A phenylalanine sits in a loop at the edge of this binding site, beside a stretch of β-sheet where oily and charged side chains mingle. It belongs to the target, a SnoaL-like domain-containing protein from Sulfitobacter, and the binder is a 65-residue helical minibinder. The structures and outcomes described here come from a structural model, so they are plausible predictions that no experiment has checked.

Target sequence: MQPEFEKASDVSEYLLNRTGVALMQGDFESFAPCFILPQHIETFEGRCYVTDRETLHQIFRAVRENYRQRGVTRVVRHCVQAEFKSKNRVEALHEARVYRGDDLLQPPYRTFSWLERREEEGWKVAYSLYAITQAEDHINALLSATAPKRGPSPSH

Starting binder: MSDESSSSVESLKRMLMELLESSGLFNFEMVDELQKLIESSDDDDDDPEEVIHKFVEVVRRLRRR

The two are predicted to dock like this:
């Protein structure tokens, strides 16, 4: 049973917390149910059509590898603005800050998300547009499933 | 006091402009082009996802100039 929300911003914060904790802990099993598949993930450099859990997993791993290489110790996210479009649909804008200790590793960036309530499963992310402009490797990780791959990456 | 919260396309436009401002993309030409795009998408046939894609396409194109 999923929590009931009165405010659209609470829907956004709920999903930000669940996805953020799962991502930082490397817990894909808790991460994946927070997303509706298939969906598009967009940036200003391109978009990825995420068709299944395996594709989502590739992106998850690529983002985590980017964070590991940069020494990311925490990612702070908060809802800036959210609005119910219906009882089952929220449009939200959130801001993220990526840190190594106290050092901000890229400019704060905002993400627009479409959140959708599935009757038996609760609220999930159905679309995201990441407005990242100054972290090319971060953008490349988000788009990592758009190009053909030769099987598993040799990276650790 | 503005009471225009009934238009879902209008609120989407506001969020997209806020997204642009926060991204550090404050080129006057880009803002002008995006305002024109947003104003032209008031029609009934506007798919929100298609509006977003057109927005992204404009931003991407103008960044590469």
């Amino acid at each position: 049973m999923q929590p009931e929300f009165e405010k659209a911003s609470d829907v956004s914060e709920y999903l930000l917390n669940r996805t953020g904790v799962a991502l930082m802990q490397g817990d894909f099993e808790s991460f994946a149910p927070c997303f509706i598949l298939p969906q598009h993930i967009e940036t200003f450099e391109g978009r990825c059509y995420v068709t299944d859990r395996e594709t989502l997993h590739q992106i998850f791993r690529a983002v985590r590898e980017n964070y590991r290489q940069r020494g990311v110790t925490r990612v702070v996210r908060h809802c800036v603005q959210a609005e119910f479009k219906s009882k089952n649909r929220v449009e939200a804008l959130h801001e993220a800050r990526v840190y190594r200790g106290d050092d901000l590793l890229q400019p704060p960036y905002r993400t627009f998300s479409w959140l959708e309530r599935r009757e038996e499963e609760g609220w999930k992310v159905a679309y995201s547009l990441y407005a990242i402009t100054q972290a090319e490797d971060h953008i490349n990780a988000l788009l990592s499933a758009t190009a053909p791959k030769r099987g598993p990456s040799p990276s650790h | 006091m503005s009471d225009e919260s009934s238009s879902s396309v209008e609120s989407l436009k506001r969020m997209l402009m806020e997204l642009l401002e926060s991204s550090g993309l404050f080129n006057f030409e880009m803002v002008d082009e995006l305002q024109k795009l947003i104003e032209s998408s008031d029609d009934d046939d506007d798919d929100p996802e298609e509006v977003i894609h057109k927005f992204v396409e404009v931003v991407r194109r103008l960044r590469r100039r």

At the start, the binder's helix 1 lies across the target's Leu93, Arg110 and Phe112, while helix 3 reaches Trp114, Leu129 and that loop residue, Phe44. Each variant mutates the binder and is compared with the parent, the best design so far.

Q: What does E18R/I52V do?

A: Predicted binding is stronger. In helix 1, Glu18 forms a salt bridge with the target's Arg110. Arg18 instead hydrogen-bonds to the target's Gln81 and the backbone at Arg110, despite the neighboring positive charge. In helix 3, the smaller Val52 keeps the target's Tyr127 and trades Phe112 for Trp114. Either mutation could be responsible, and both enter the parent.

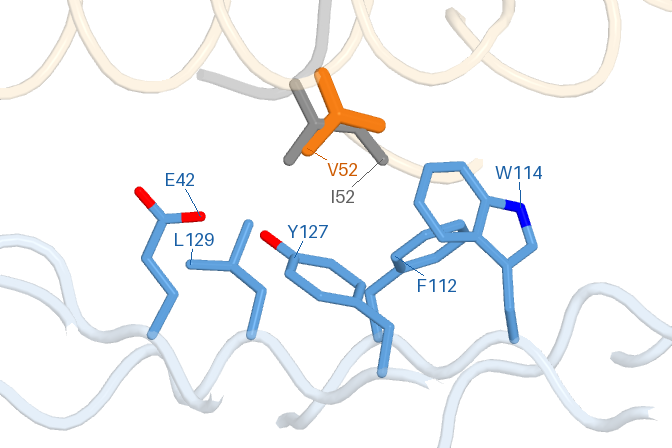
I52V near the target's Phe112, Trp114 and Tyr127, with the old side chain gray, the new one orange and target residues blue. The close-ups each come from a single predicted structure, whose polar contacts are dashed; the text goes by what most predictions agree on, which may be fewer bonds.

Q: How does S11N/L19I fare?

A: Predicted affinity falls. Asn11 preserves serine's hydrogen bond to the target's Glu83. The bigger change is further along helix 1, where Leu19 nestles among the target's Leu93, Arg110, Thr111, Phe112, Leu129 and Ala131. Ile19 reaches only Leu93 and Phe44, perhaps because branching near the backbone fits this spot poorly.

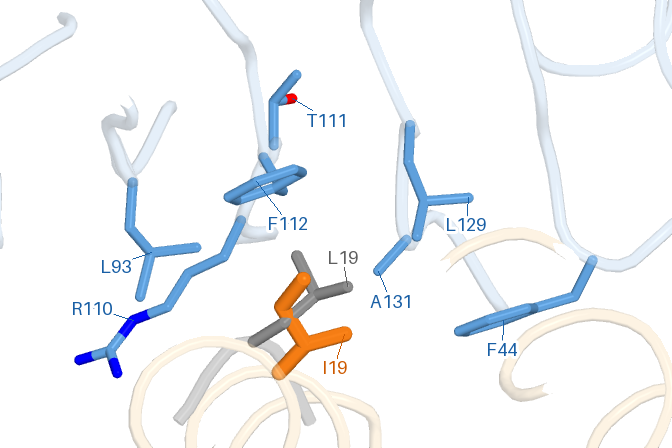
L19I among the target's Phe44, Leu93, Phe112 and Leu129.

Q: What about E4S/S11A?

A: Predicted binding is about the same, and the parent stays. Binder position 4 makes no lasting contact either way. Ala11 gives up the hydrogen bond to the target's Glu83, which suggests that this bond is dispensable.

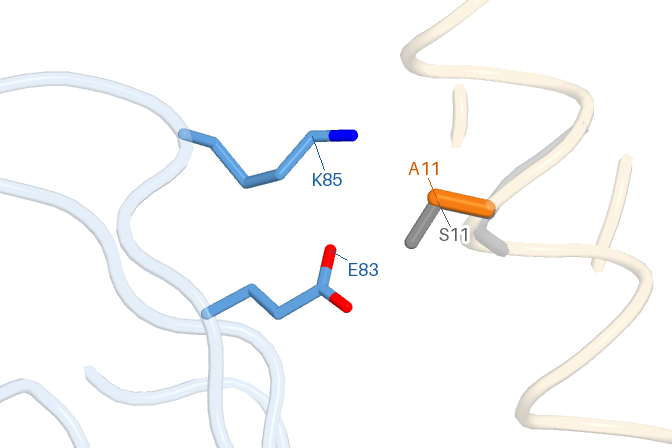
S11A beside the target's Glu83 and Lys85.

Q: What happens with S8N/E21K?

A: This is a better predicted binder. Both mutations lie in helix 1, and both remove contacts. Ser8's hydrogen bonds to the target's Lys85 give way to a glancing touch from Asn8, and Lys21 abandons Glu21's salt bridge with the target's Arg110. The binder's Ser22 now rests against Arg110, but the contacts do not really explain the gain. The pair joins the parent.

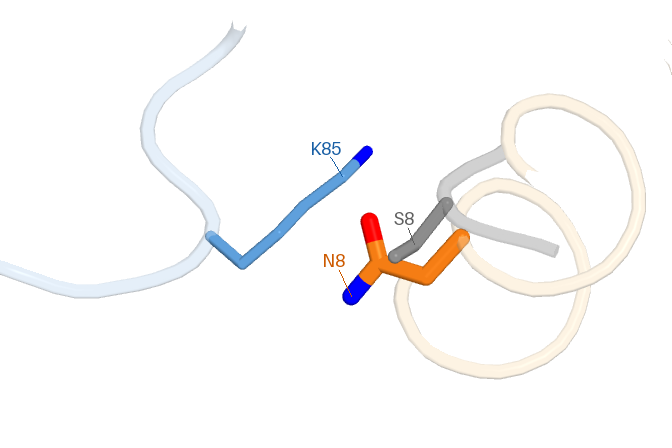
S8N next to the target's Lys85.

Q: Where does R18Y/R63T lead?

A: Predicted affinity is lower. Tyr18 only grazes the target's Gln81, Leu93 and Arg110, losing arginine's hydrogen bond to Gln81. At the end of helix 3, Thr63 drops the salt bridge to the target's Glu45. A rigid ring may be a poor substitute for the flexible Arg18, though the mutations are not tested separately.

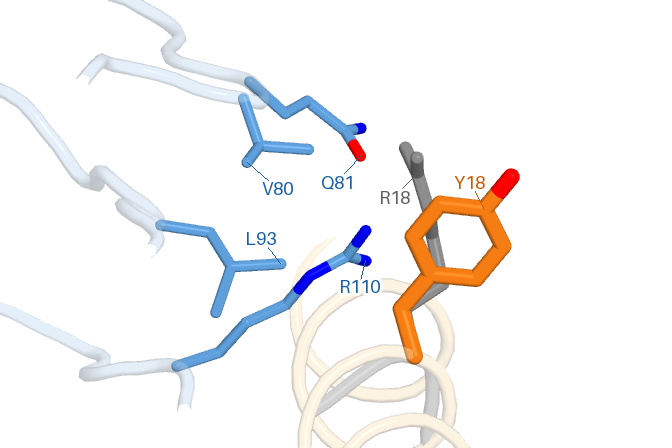
R18Y with the target's Gln81, Leu93 and Arg110.

Q: And R18K/L25R?

A: Predicted binding is much weaker. Lys18 keeps the hydrogen bond to the target's Gln81 but stops packing against Leu93. In the loop after helix 1, Leu25 touches the target's Phe44 and Thr133, whereas Arg25 leaves Phe44 for Thr133 and Gln134. Losing nonpolar contact in both places is a plausible cause.

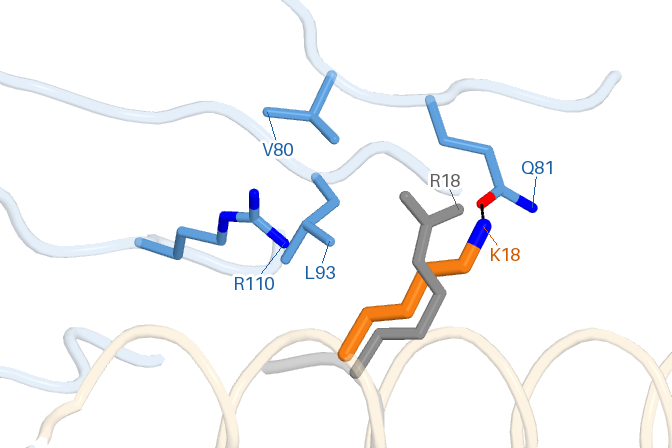
R18K with the target's Gln81, Leu93 and Arg110.

Q: What comes of F28D/R63L?

A: Predicted affinity holds roughly steady, and the parent is kept. Position 28, in the binder's helix 2, has no stable contact before or after. Leu63 exchanges the salt bridge with the target's Glu45 for a light brush against Phe44, so that bridge appears optional.

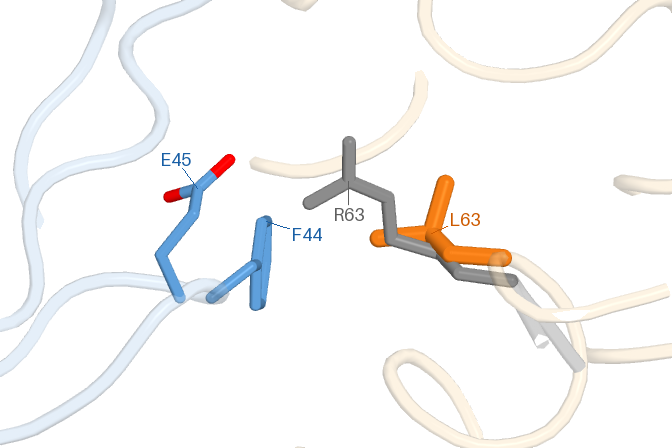
R63L near the target's Phe44 and Glu45.

Q: How about S11Y/L25M?

A: The pair is expected to hurt considerably. Tyr11 still hydrogen-bonds to the target's Glu83, and Met25 retains Phe44 and Thr133 while adding Ala131. Elsewhere, however, the binder's Arg60 loses its salt bridge to the target's Glu42, and the binder's Phe55 leaves the target's Leu129. The new side chains may shift how the whole binder sits.

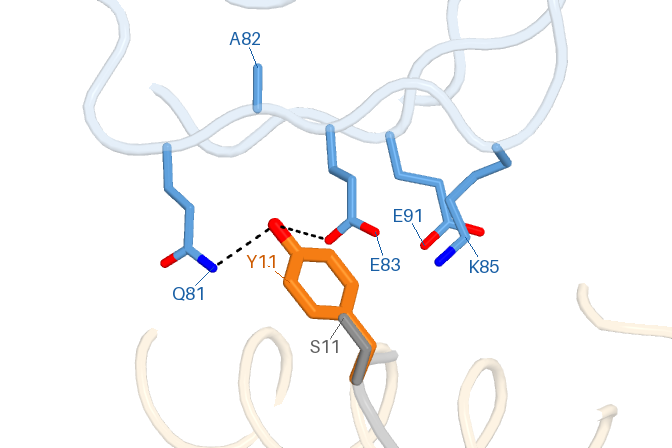
S11Y near the target's Gln81, Glu83 and Lys85.

Q: What does L12N/S22E bring?

A: Predicted affinity falls sharply. In helix 1, Leu12 leans on the target's Phe112, which the polar Asn12 hardly reaches. Glu22 adds a salt bridge to the target's Arg110, while the neighboring Ser23 loses its backbone hydrogen bond to the target's Thr133. The new charge pair apparently cannot make up for what is lost.

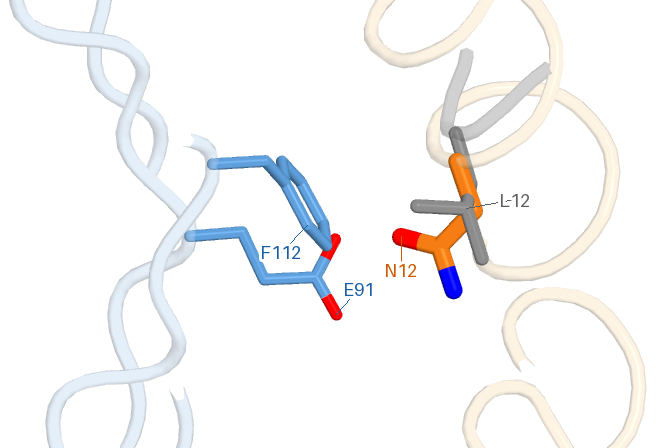
L12N with the target's Glu91 and Phe112.

Q: What is the effect of N8E/M15N?

A: This is a far poorer predicted binder. Glu8, like asparagine, only skims the target's Lys85. Met15, in the middle of helix 1, spreads over the target's Gln81, Glu83, Glu91, Ala92, Leu93 and Phe112. Asn15 replaces all that with hydrogen bonds to Gln81 and Glu91. The lost packing is the likelier culprit, since even charged residues offer nonpolar stems to rest on.

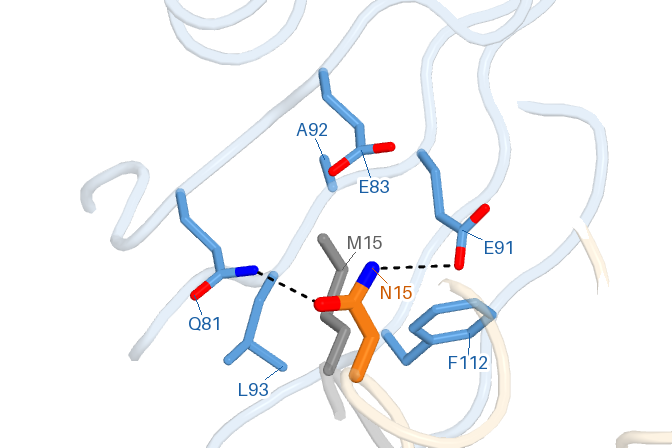
M15N among the target's Gln81, Glu91, Leu93 and Phe112.

Q: How does S23D/P48L compare?

A: Predicted binding is far weaker. At the end of helix 1, Ser23's backbone hydrogen bond to the target's Thr133 gives way to a hydrogen bond from Asp23. In helix 3, Pro48 lightly touches the target's Arg89, Glu91 and Trp114, and Leu48 only Glu91. These modest changes do not account for so large a drop.

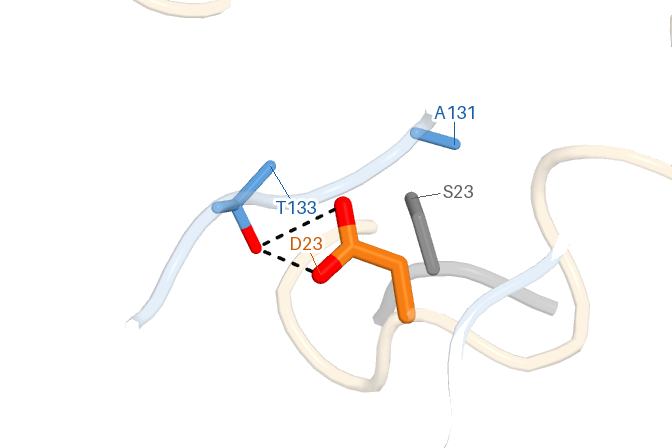
S23D beside the target's Ala131 and Thr133.

Q: What about L25M/V59I?

A: The pair is expected to hurt. Met25 touches the target's Phe44 and Thr133 just as leucine does, and Ile59, in helix 3, meets Phe44 just as valine does. With the same partners throughout, the cause is unclear, though space around the ring may be tight.

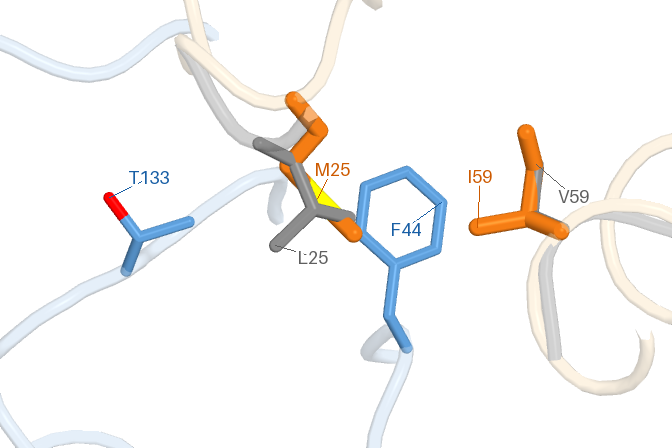
L25M/V59I around the target's Phe44 and Thr133.

Q: What happens with F55H/R60K?

A: Predicted affinity is much lower. In helix 3, Phe55 packs against the target's Phe44 and Leu129, and the more polar His55 holds neither. Arg60 forms a salt bridge with the target's Glu42 and hydrogen-bonds to the backbone of Thr43, Phe44 and Gly46. Lys60 keeps only packing on Phe44, probably because a single amine cannot reproduce arginine's spread of hydrogen-bond donors.

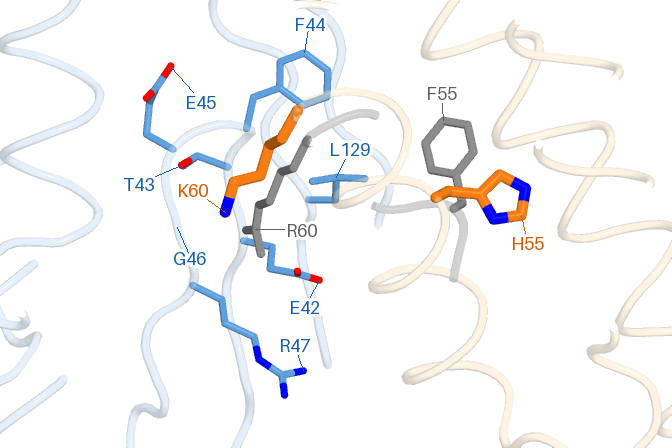
F55H/R60K with the target's Glu42, Thr43, Phe44, Gly46 and Leu129.

Q: And S11P/M15I?

A: Predicted binding is weaker. Pro11 loses the hydrogen bond to the target's Glu83 and may strain helix 1. Ile15 is still hydrophobic, but of methionine's broad patch on the target it keeps only Glu91 and Phe112. Reach seems to matter here as well as oiliness.

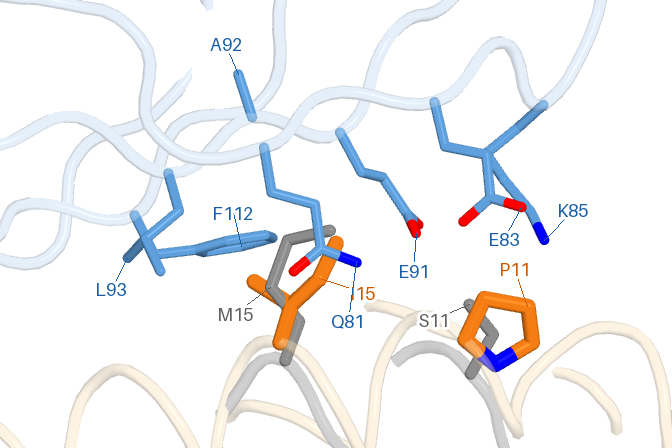
S11P/M15I near the target's Glu83, Glu91, Leu93 and Phe112.

Q: Where does N8S/F55Y land?

A: Predicted affinity drops steeply. Restoring Ser8 brings back a backbone hydrogen bond to the target's Lys85, but Tyr55 loses steady contact with the target's Phe44 and Leu129. Its added hydroxyl may be unwelcome in these nonpolar surroundings.

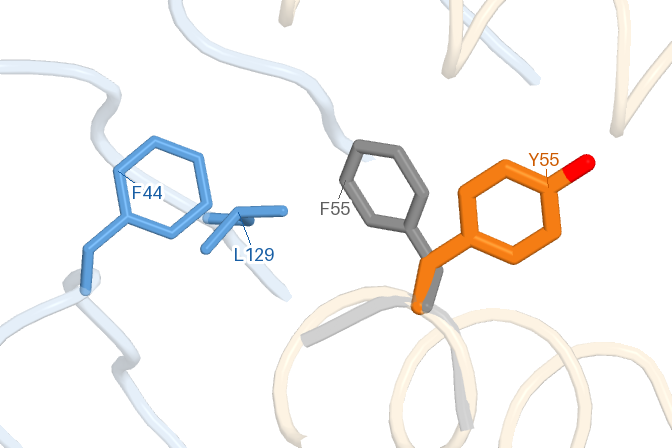
F55Y with the target's Phe44 and Leu129.

Q: What if the pairing is F55Y/R63I?

A: It makes a poorer predicted binder than the parent. This time Tyr55 does stay against the target's Phe44 and Leu129, and Ile63 swaps the Glu45 salt bridge for packing on Phe44. Tyrosine can evidently fit, so any cost it carries may come from burying its hydroxyl.

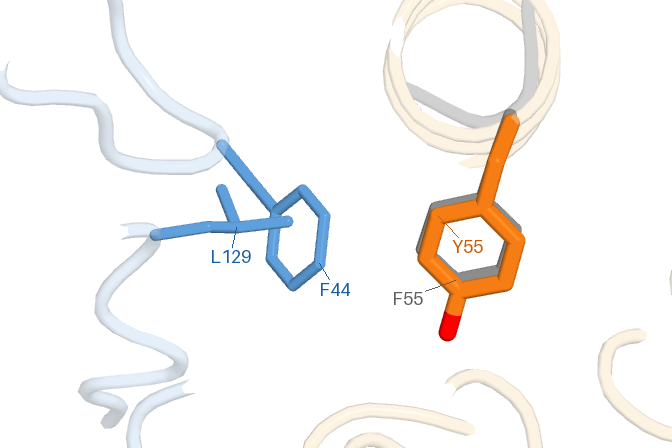
F55Y beside the target's Phe44 and Leu129.

Q: What does N8D/V59A do?

A: Predicted binding is essentially unchanged, and neither mutation is kept. Asp8 gains a salt bridge to the target's Lys85, and the smaller Ala59 still touches Phe44. Both positions seem to allow some latitude, although opposing effects could be cancelling.

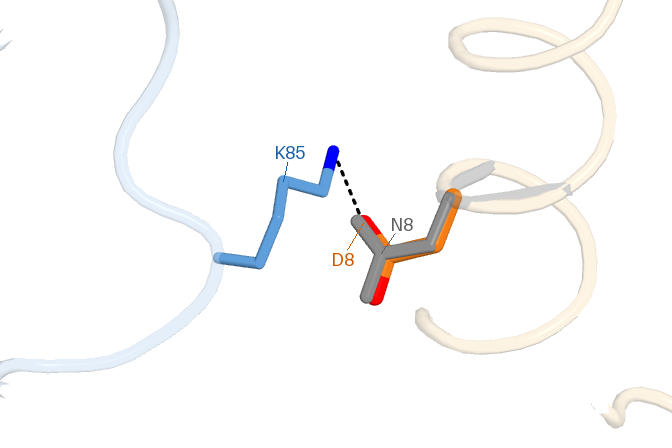
N8D next to the target's Lys85.

The best design overall carries S8N/E18R/E21K/I52V. Its predicted binding is much stronger than that of the starting design, and the model is confident in its interface.

Final binder: MSDESSSNVESLKRMLMRLLKSSGLFNFEMVDELQKLIESSDDDDDDPEEVVHKFVEVVRRLRRR

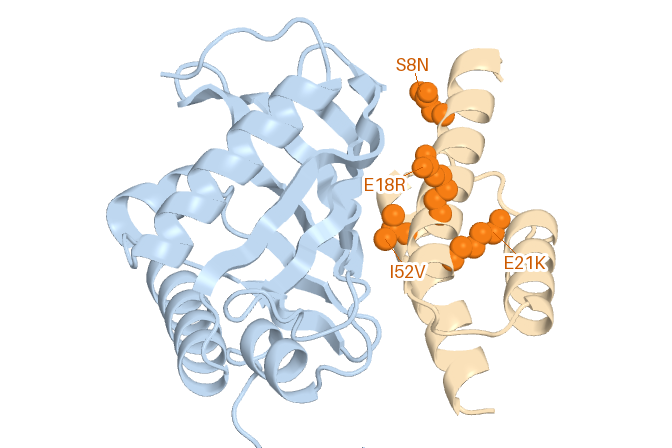
The final complex, with the target pale blue, the binder pale orange and the side chains that differ from the start as orange spheres.

So what does this target want? Since the mutations come in pairs, preferences at single positions are inferences. On the binder's helix 1, the predictions favor nonpolar side chains of a particular shape: Leu12 against the target's Phe112, a long Met15 across the sheet, and Leu19 between the target's Leu93 and Leu129. They also favor Arg18, which reaches the target's Gln81 and Leu93, and Val52 in helix 3, against the target's Trp114 and Tyr127.

Around the target's Phe44, the predictions favor the binder's Leu25, Phe55 and a small residue at 59, with Arg60 gripping the loop backbone and the target's Glu42. Binder positions 8, 11 and 63 look more forgiving, though 11 does best as serine or alanine.

The changes to avoid, by these predictions, are polar replacements at binder positions 12, 15, 25 and 55, and lookalike swaps such as isoleucine at 15 or 19, methionine at 25, and lysine at 18 or 60. Extra salt bridges at the rim show no clear predicted benefit and are a poor trade for close packing.